The surface of bacterial glutaredoxin covered by this nanobody ran across a helix near the C-terminus, a neighbouring strand and several loops, mixing nonpolar side chains with acidic ones. Both the structures and the effects described here were computed, not measured, and real binding may differ.

Target sequence: MDVKEETSAAKKLGAEKARELIKSASRIVVMKGKKVTTFDRKQDKPSEDEMLAAMLGTTGNLRAPTVVRGKTVLVGFNAEIYEEFLG

Starting nanobody: QVQLVESGGALVQPGGSLRLSCAASGFTDSNGLMSWYRQAPGKEREWVAAIIKKRDFISYEDSVKGRFTISRDDARNTVYLQMNSLKPEDTAVYYCARYDRVGGVRRIYWGQGTQVTVSS

Here is the predicted structure of the unmutated complex.
């Protein structure tokens, strides 16, 4: 299963791309520094606004890096999560 | 034991270039996650770039895309960060980091850091 990094070039494209990822993913893991937040769409029903707020930076860009593997989306970087998920 | 040693930090003018090196020894996983972080005075350490050889994956923090290039030389067990078009905002201590399971416990290992100063 291939790993694909997703990016956005401008803030208005960030929200559009984030919505696409939300529609296709079963789980979204957002990493901000030491904090890790997991949105599991099967177990919870998080709002789109809640997920967008976590996935987008202050400028409206999709936070880097954003990586897709299967039905899981990783947003942001955390070395422990990356080693566990992609290592 | 395991060791990461960064080098190449210097004082440079805005627009200049530097190449940082991170020499590794004692590690057991040559294909795992390697990364660069930086820490400016009074700020938290922040991620800059990562490379995972076995996934053919390289990624950068947005503010350095197009200016910085991470690479590796497996023969020298060394990771590089080529930094071009340097800005005063890039001033920081730069650390390399590597994940490994030496001793049976997975953990992240840090180098001592190398100072990069971008100033007129």

Residues are numbered sequentially along each chain, not by an antibody scheme. At the start, binder Leu33, Trp47 and Ala50 gathered around target Phe77. Binder Ile52 and Phe57 rested against target Leu86 and Tyr82, respectively, and binder Tyr99 lay on target Glu80 and Glu83. Every swap was made in the binder, and each mutant was compared with the parent, meaning the best design up to that point.

Mutant p.Asp56Asn was predicted to preserve affinity. The swap removed a negative charge from CDR2, but neither side chain made a lasting contact with the target. Nearby, binder Phe57 picked up target Val3 without evident benefit, and the parent was kept.

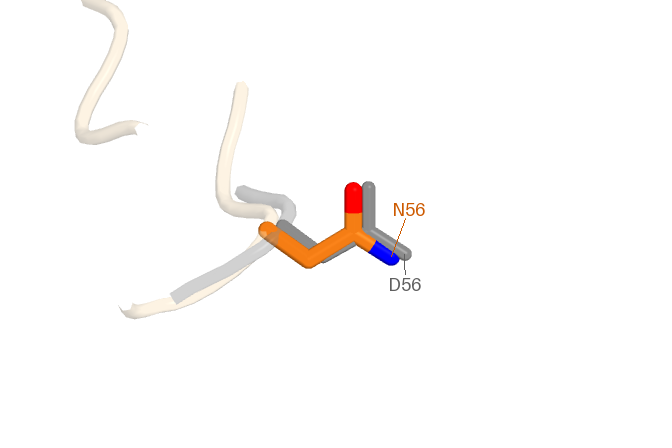
Close-up of p.Asp56Asn, with the old side chain gray and the new one orange; target residues, blue in close-ups, are too distant to appear here. In every panel, a dashed line is a polar contact in that particular model; the text goes by what most predictions agree on, which may be fewer bonds.

Swapped into the parent, p.Leu33His left predicted binding about the same. The CDR1 leucine had rested on target Phe77 and Ala79. The mutant could not be positioned reliably, so how the more polar histidine was accommodated remained unclear. Leucine stayed.

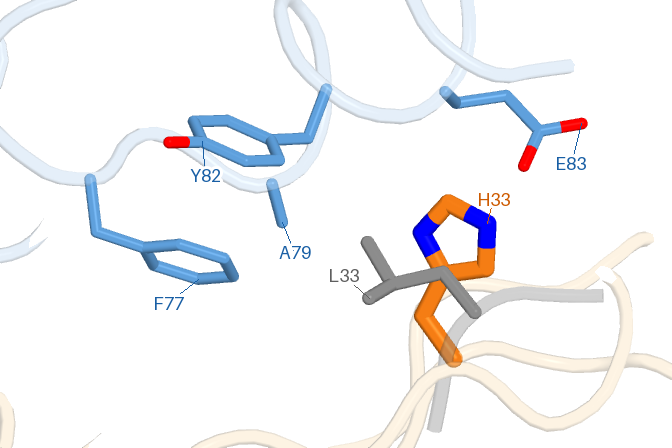
The p.Leu33His swap beside target Phe77, Ala79, Tyr82 and Glu83.

Within CDR3, p.Arg106Ser had a neutral influence on modelled binding. Arginine had only grazed target Glu83, whereas serine sat against it and formed a hydrogen bond, and binder Arg101 added a salt bridge to it. However, binder Leu33 lost target Phe77, and binder Tyr99 lost target Glu80. The gains and losses may have cancelled, and the swap was not kept.

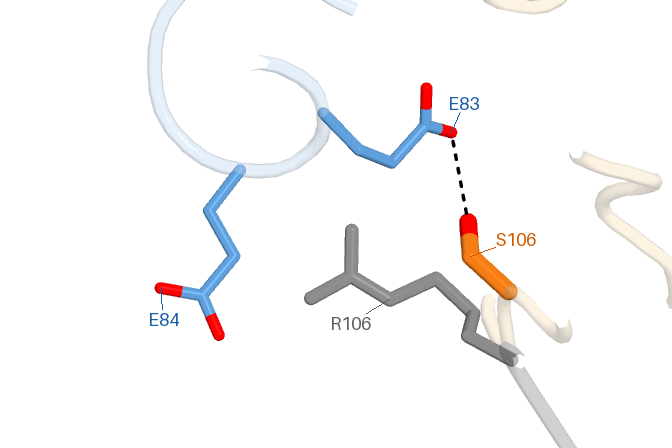
The p.Arg106Ser swap with target Glu83 and Glu84.

The computed effect of p.Phe57Trp, judged against the parent, was neutral. This CDR2 phenylalanine had touched target Glu5, Val67 and Tyr82. Another aromatic ring could plausibly do similar work, but the mutant's geometry was too uncertain to show it. The parent was unchanged.

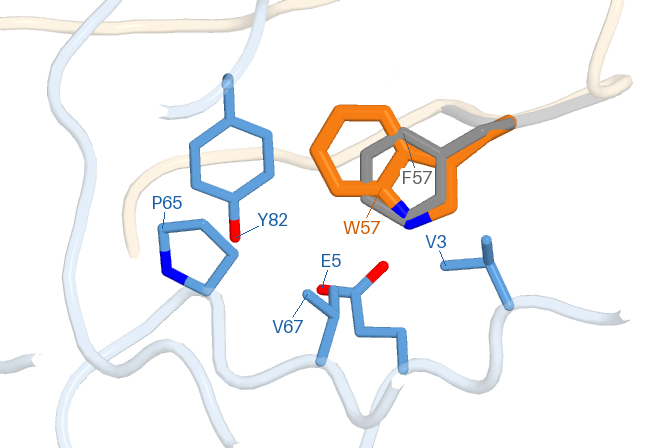
The p.Phe57Trp swap among target Val3, Glu5, Pro65, Val67 and Tyr82.

With p.Ser59Lys present, the binder's hold was expected to loosen. The CDR2 serine had hydrogen-bonded to target Glu5. Lysine might seem a natural partner for glutamate, but its long chain may not have fitted where a small hydroxyl did. No dependable structure emerged to check this, and serine was retained.

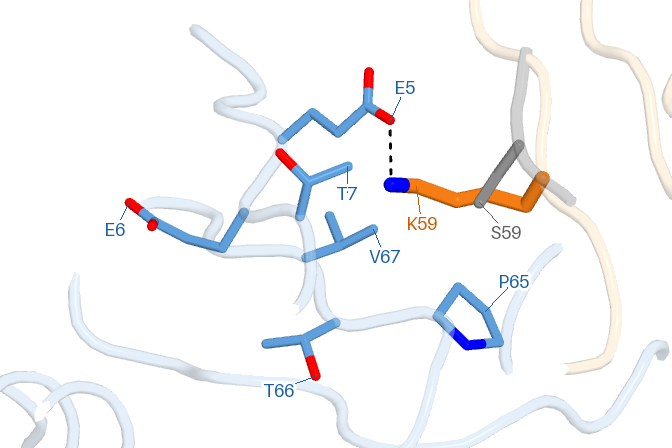
The p.Ser59Lys swap near target Glu5, Pro65 and Val67.

When evaluated, p.Ile108Gln helped predicted binding. Both side chains merely brushed target Ala79 from CDR3. Elsewhere, binder Leu33 gained a backbone hydrogen bond with target Glu83, while binder Tyr99 lost target Glu80. A polar amide may suit the rim of the interface better, though the contacts offered no clear explanation. This mutant became the parent.

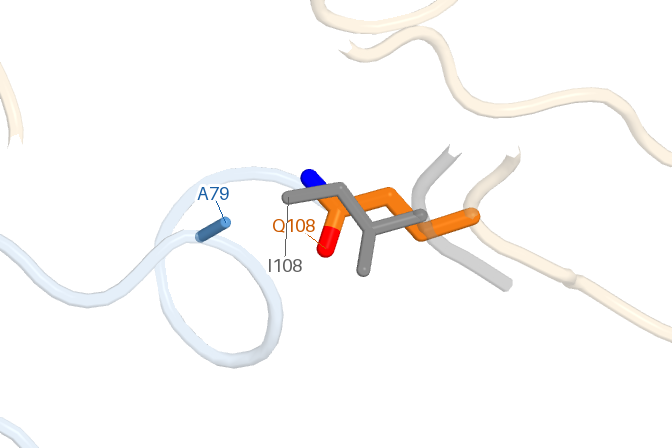
The p.Ile108Gln swap next to target Ala79.

The double mutant p.Leu33Trp with p.Ile58Gly was predicted to lower affinity sharply. Binder Leu33 had contacted target Ala79 and Glu83, while binder Ile58 had scarcely reached target Glu5. Tryptophan may have crowded the helix, or glycine may have made CDR2 too flexible. The complex could not be modelled with confidence, and both swaps were dropped with their effects unseparated.

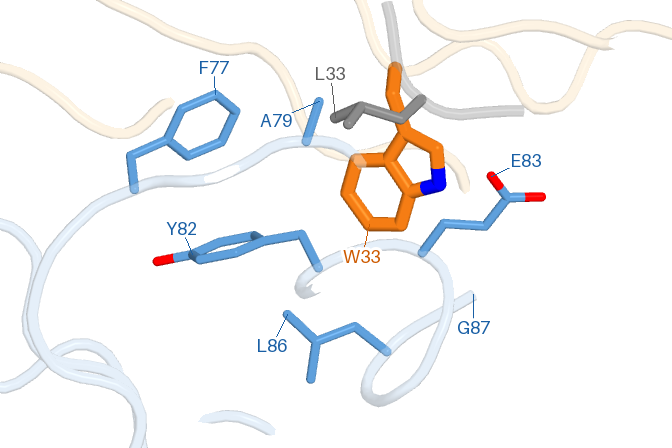
The p.Leu33Trp swap with target Phe77, Ala79, Tyr82, Glu83, Leu86 and Gly87.

Introduced into the parent, p.Leu33Ile boosted modelled binding. Isoleucine still lay against target Ala79 and Glu83 and also reached Tyr82, although the backbone hydrogen bond disappeared. Binder Tyr99 recovered target Glu80, and binder Ile52 slipped off target Leu86. Isoleucine matches leucine in size but branches closer to the backbone, so shape probably made the difference. The swap was carried forward.

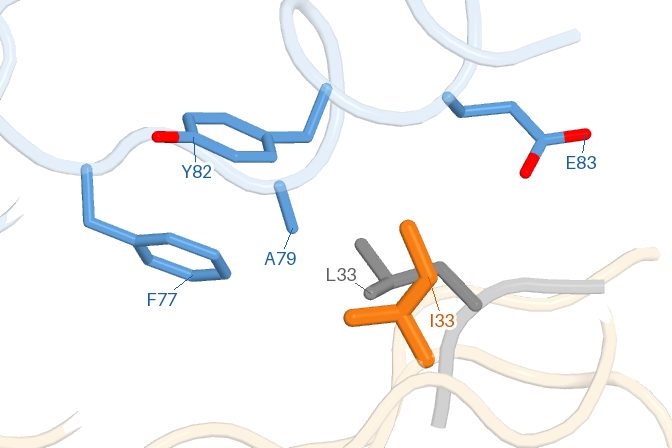
The p.Leu33Ile swap facing target Phe77, Ala79, Tyr82 and Glu83.

Within CDR2, p.Ile52Trp favored binding in the prediction. In the parent, isoleucine had leaned only on target Tyr82, but tryptophan spread across Tyr82, Glu83, Leu86 and Gly87. Its broad ring system likely covered the end of the helix more completely. Around it, binder Ile33 traded target Tyr82 and Glu83 for Phe77, binder Phe57 gained target Pro65, and a hydrogen bond to the target's Gly87 backbone passed from binder Lys54 to Arg55. This mutant became the parent.

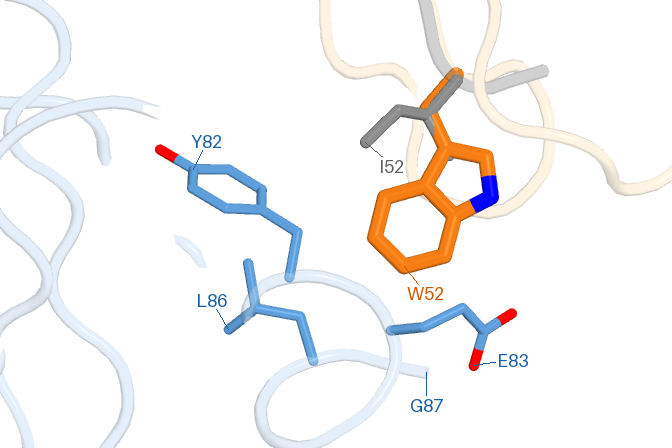
The p.Ile52Trp swap with target Tyr82, Glu83, Leu86 and Gly87.

The effect of p.Trp52Leu together with p.Tyr99Arg was a large reduction in computed binding. Of tryptophan's partners, leucine kept only target Leu86. In CDR3, arginine touched target Ala79, Glu80 and Glu83 as tyrosine had, but formed no salt bridge despite the nearby acids. Losing either aromatic ring could have contributed, and the parent stood.

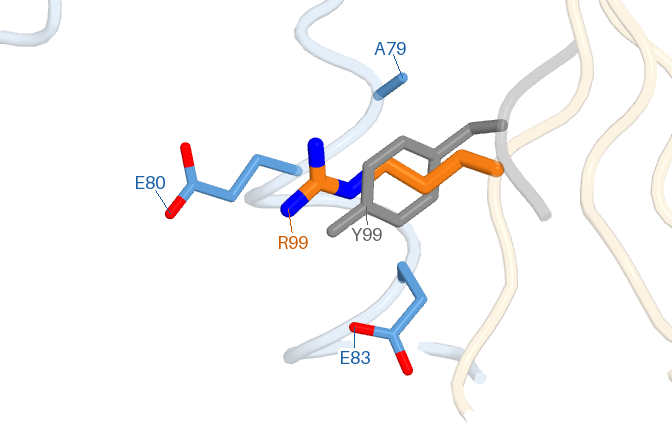
The p.Tyr99Arg swap beside target Ala79, Glu80 and Glu83.

With p.Arg55Phe in place, the binder's grip was predicted to weaken. The CDR2 arginine had hydrogen-bonded to the backbone of target Leu86 and Gly87, though it sat near the like charge of target Arg69. Phenylalanine instead made nonpolar contacts with target Val3 and Leu86. Binder Lys54 took over the backbone bonds, but binder Arg106 lost a salt bridge to target Glu83, and binder Phe57 left target Pro65. Removing the repulsion apparently did not repay this rearrangement, so arginine stayed.

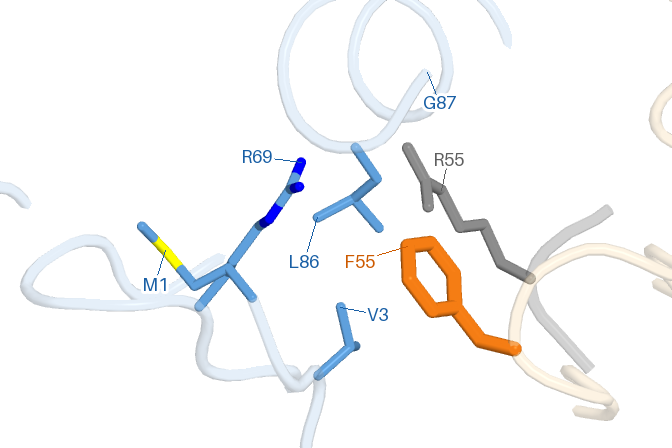
The p.Arg55Phe swap among target Met1, Val3, Arg69, Leu86 and Gly87.

Evaluated as a pair, p.Trp52Leu and p.Phe57Trp badly hurt predicted binding. Binder Trp57 kept target Pro65 and Tyr82, added Val67 and hydrogen-bonded to Glu5, while binder Leu52 again reached only target Leu86. Since p.Phe57Trp alone had been neutral in an earlier parent, and both pairs containing p.Trp52Leu fared poorly, the leucine was the likelier cause, although it was never tested alone. Neither swap was kept.

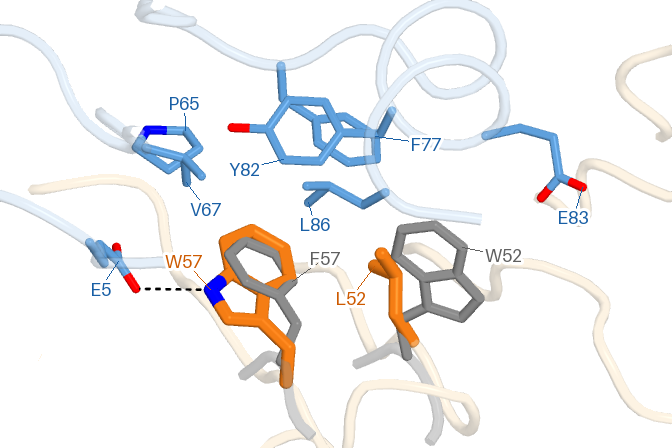
The p.Phe57Trp and p.Trp52Leu swaps with target Glu5, Pro65, Val67, Tyr82, Glu83 and Leu86.

Mutant p.Tyr99Phe was predicted to lower affinity. The ring still lay on target Ala79, Glu80 and Glu83, while the salt bridge to Glu83 shifted from binder Arg106 to Arg101. Tyrosine's hydroxyl may suit these acidic surroundings, but the ring's unchanged partners did not explain the loss. Tyrosine was retained.

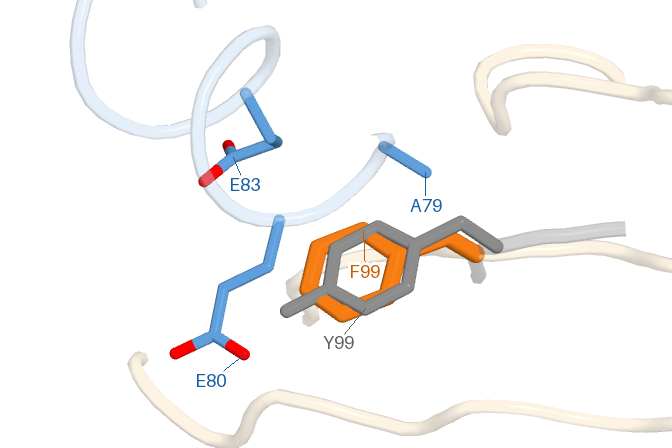
The p.Tyr99Phe swap against target Ala79, Glu80 and Glu83.

Placed in the parent, p.Phe57Lys severely impaired modelled binding. Phenylalanine had nestled against target Pro65 and Tyr82, whereas lysine only skimmed target Val67. Together with the earlier tolerance of tryptophan, this suggested that the patch called for a ring and was poorly served by a flexible, charged chain. The swap was discarded.

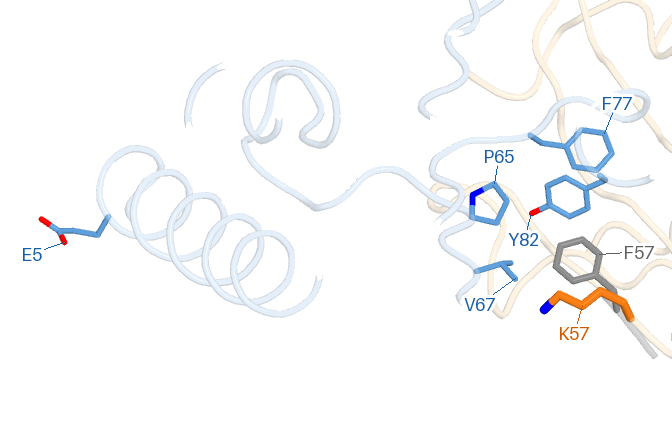
The p.Phe57Lys swap near target Glu5, Pro65, Val67, Phe77 and Tyr82.

Within CDR3, p.Tyr99Asn disfavored computed binding. The shorter side chain kept target Ala79 but no longer reached Glu80 or Glu83. Hydrogen bonds from binder Ser59 to target Glu5 and from binder Asp62 to target Asn61 also vanished. As neither a small amide nor a plain ring had matched tyrosine, this position probably benefited from both ring and hydroxyl. The parent remained.

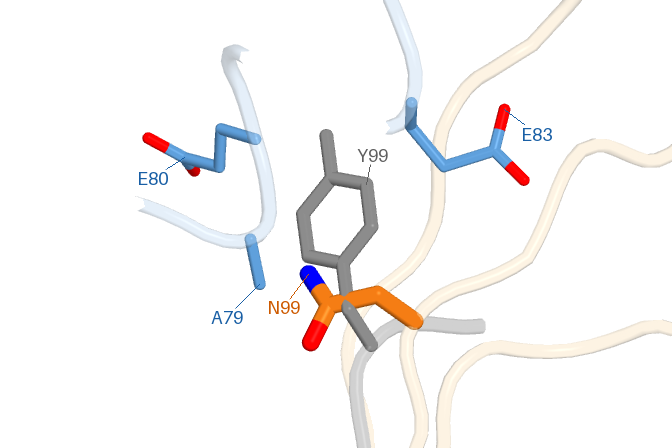
The p.Tyr99Asn swap with target Ala79, Glu80 and Glu83.

Judged against the parent, the combined effect of p.Ala50Val and p.Asp56Asn was a predicted improvement. Valine met target Phe77 as alanine had, perhaps filling the space more snugly. Where aspartate had lacked a steady partner, asparagine touched and hydrogen-bonded to target Asp2, which an acid would tend to repel. Binder Arg55 also formed a backbone-to-backbone hydrogen bond with target Val3, and contact with target Glu83 passed from binder Trp52 to Ile33. Alone, p.Asp56Asn had been neutral, but in a different parent, so neither CDR2 swap could take sole credit. Both were kept.

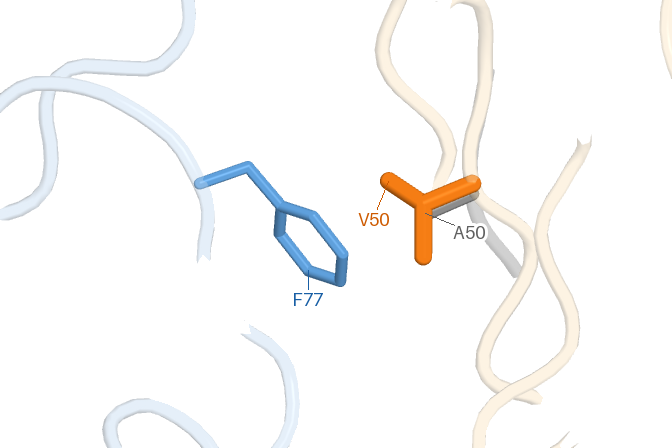
The p.Ala50Val swap beside target Phe77.

That mutant was the best overall and was predicted to bind far better than the starting nanobody. It carried p.Leu33Ile, p.Ala50Val, p.Ile52Trp, p.Asp56Asn and p.Ile108Gln.

Final sequence: QVQLVESGGALVQPGGSLRLSCAASGFTDSNGIMSWYRQAPGKEREWVAVIWKKRNFISYEDSVKGRFTISRDDARNTVYLQMNSLKPEDTAVYYCARYDRVGGVRRQYWGQGTQVTVSS

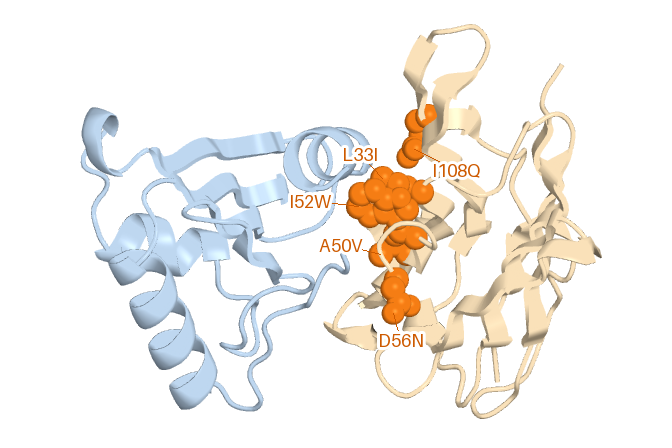
The whole final complex, with the target pale blue, the binder pale orange and the side chains that differ from the start shown as orange spheres.

Against this target, the predictions favored a nonpolar, aromatic core. Binder Ile33, Trp47 and Val50 surrounded target Phe77, a large ring at binder position 52 covered target Tyr82, Leu86 and Gly87, and another ring at binder position 57 met target Pro65 and Tyr82. Tyrosine was the preferred residue at binder position 99, along the acidic face of the helix.

Around that core they favored polar binder residues: Arg55 for the target's terminal backbone, a small Ser59 for target Glu5, Gln108 at the rim and, in company with Val50, a neutral Asn56 facing target Asp2. They argued against lysine at binder position 57 or 59, phenylalanine at 55, and phenylalanine or asparagine at 99. On the weaker evidence of paired swaps, they also argued against shrinking binder Trp52 to leucine, placing arginine at 99, or combining Trp33 with Gly58. Although this surface carried several acids, no mutant that added a positive charge was predicted to bind better.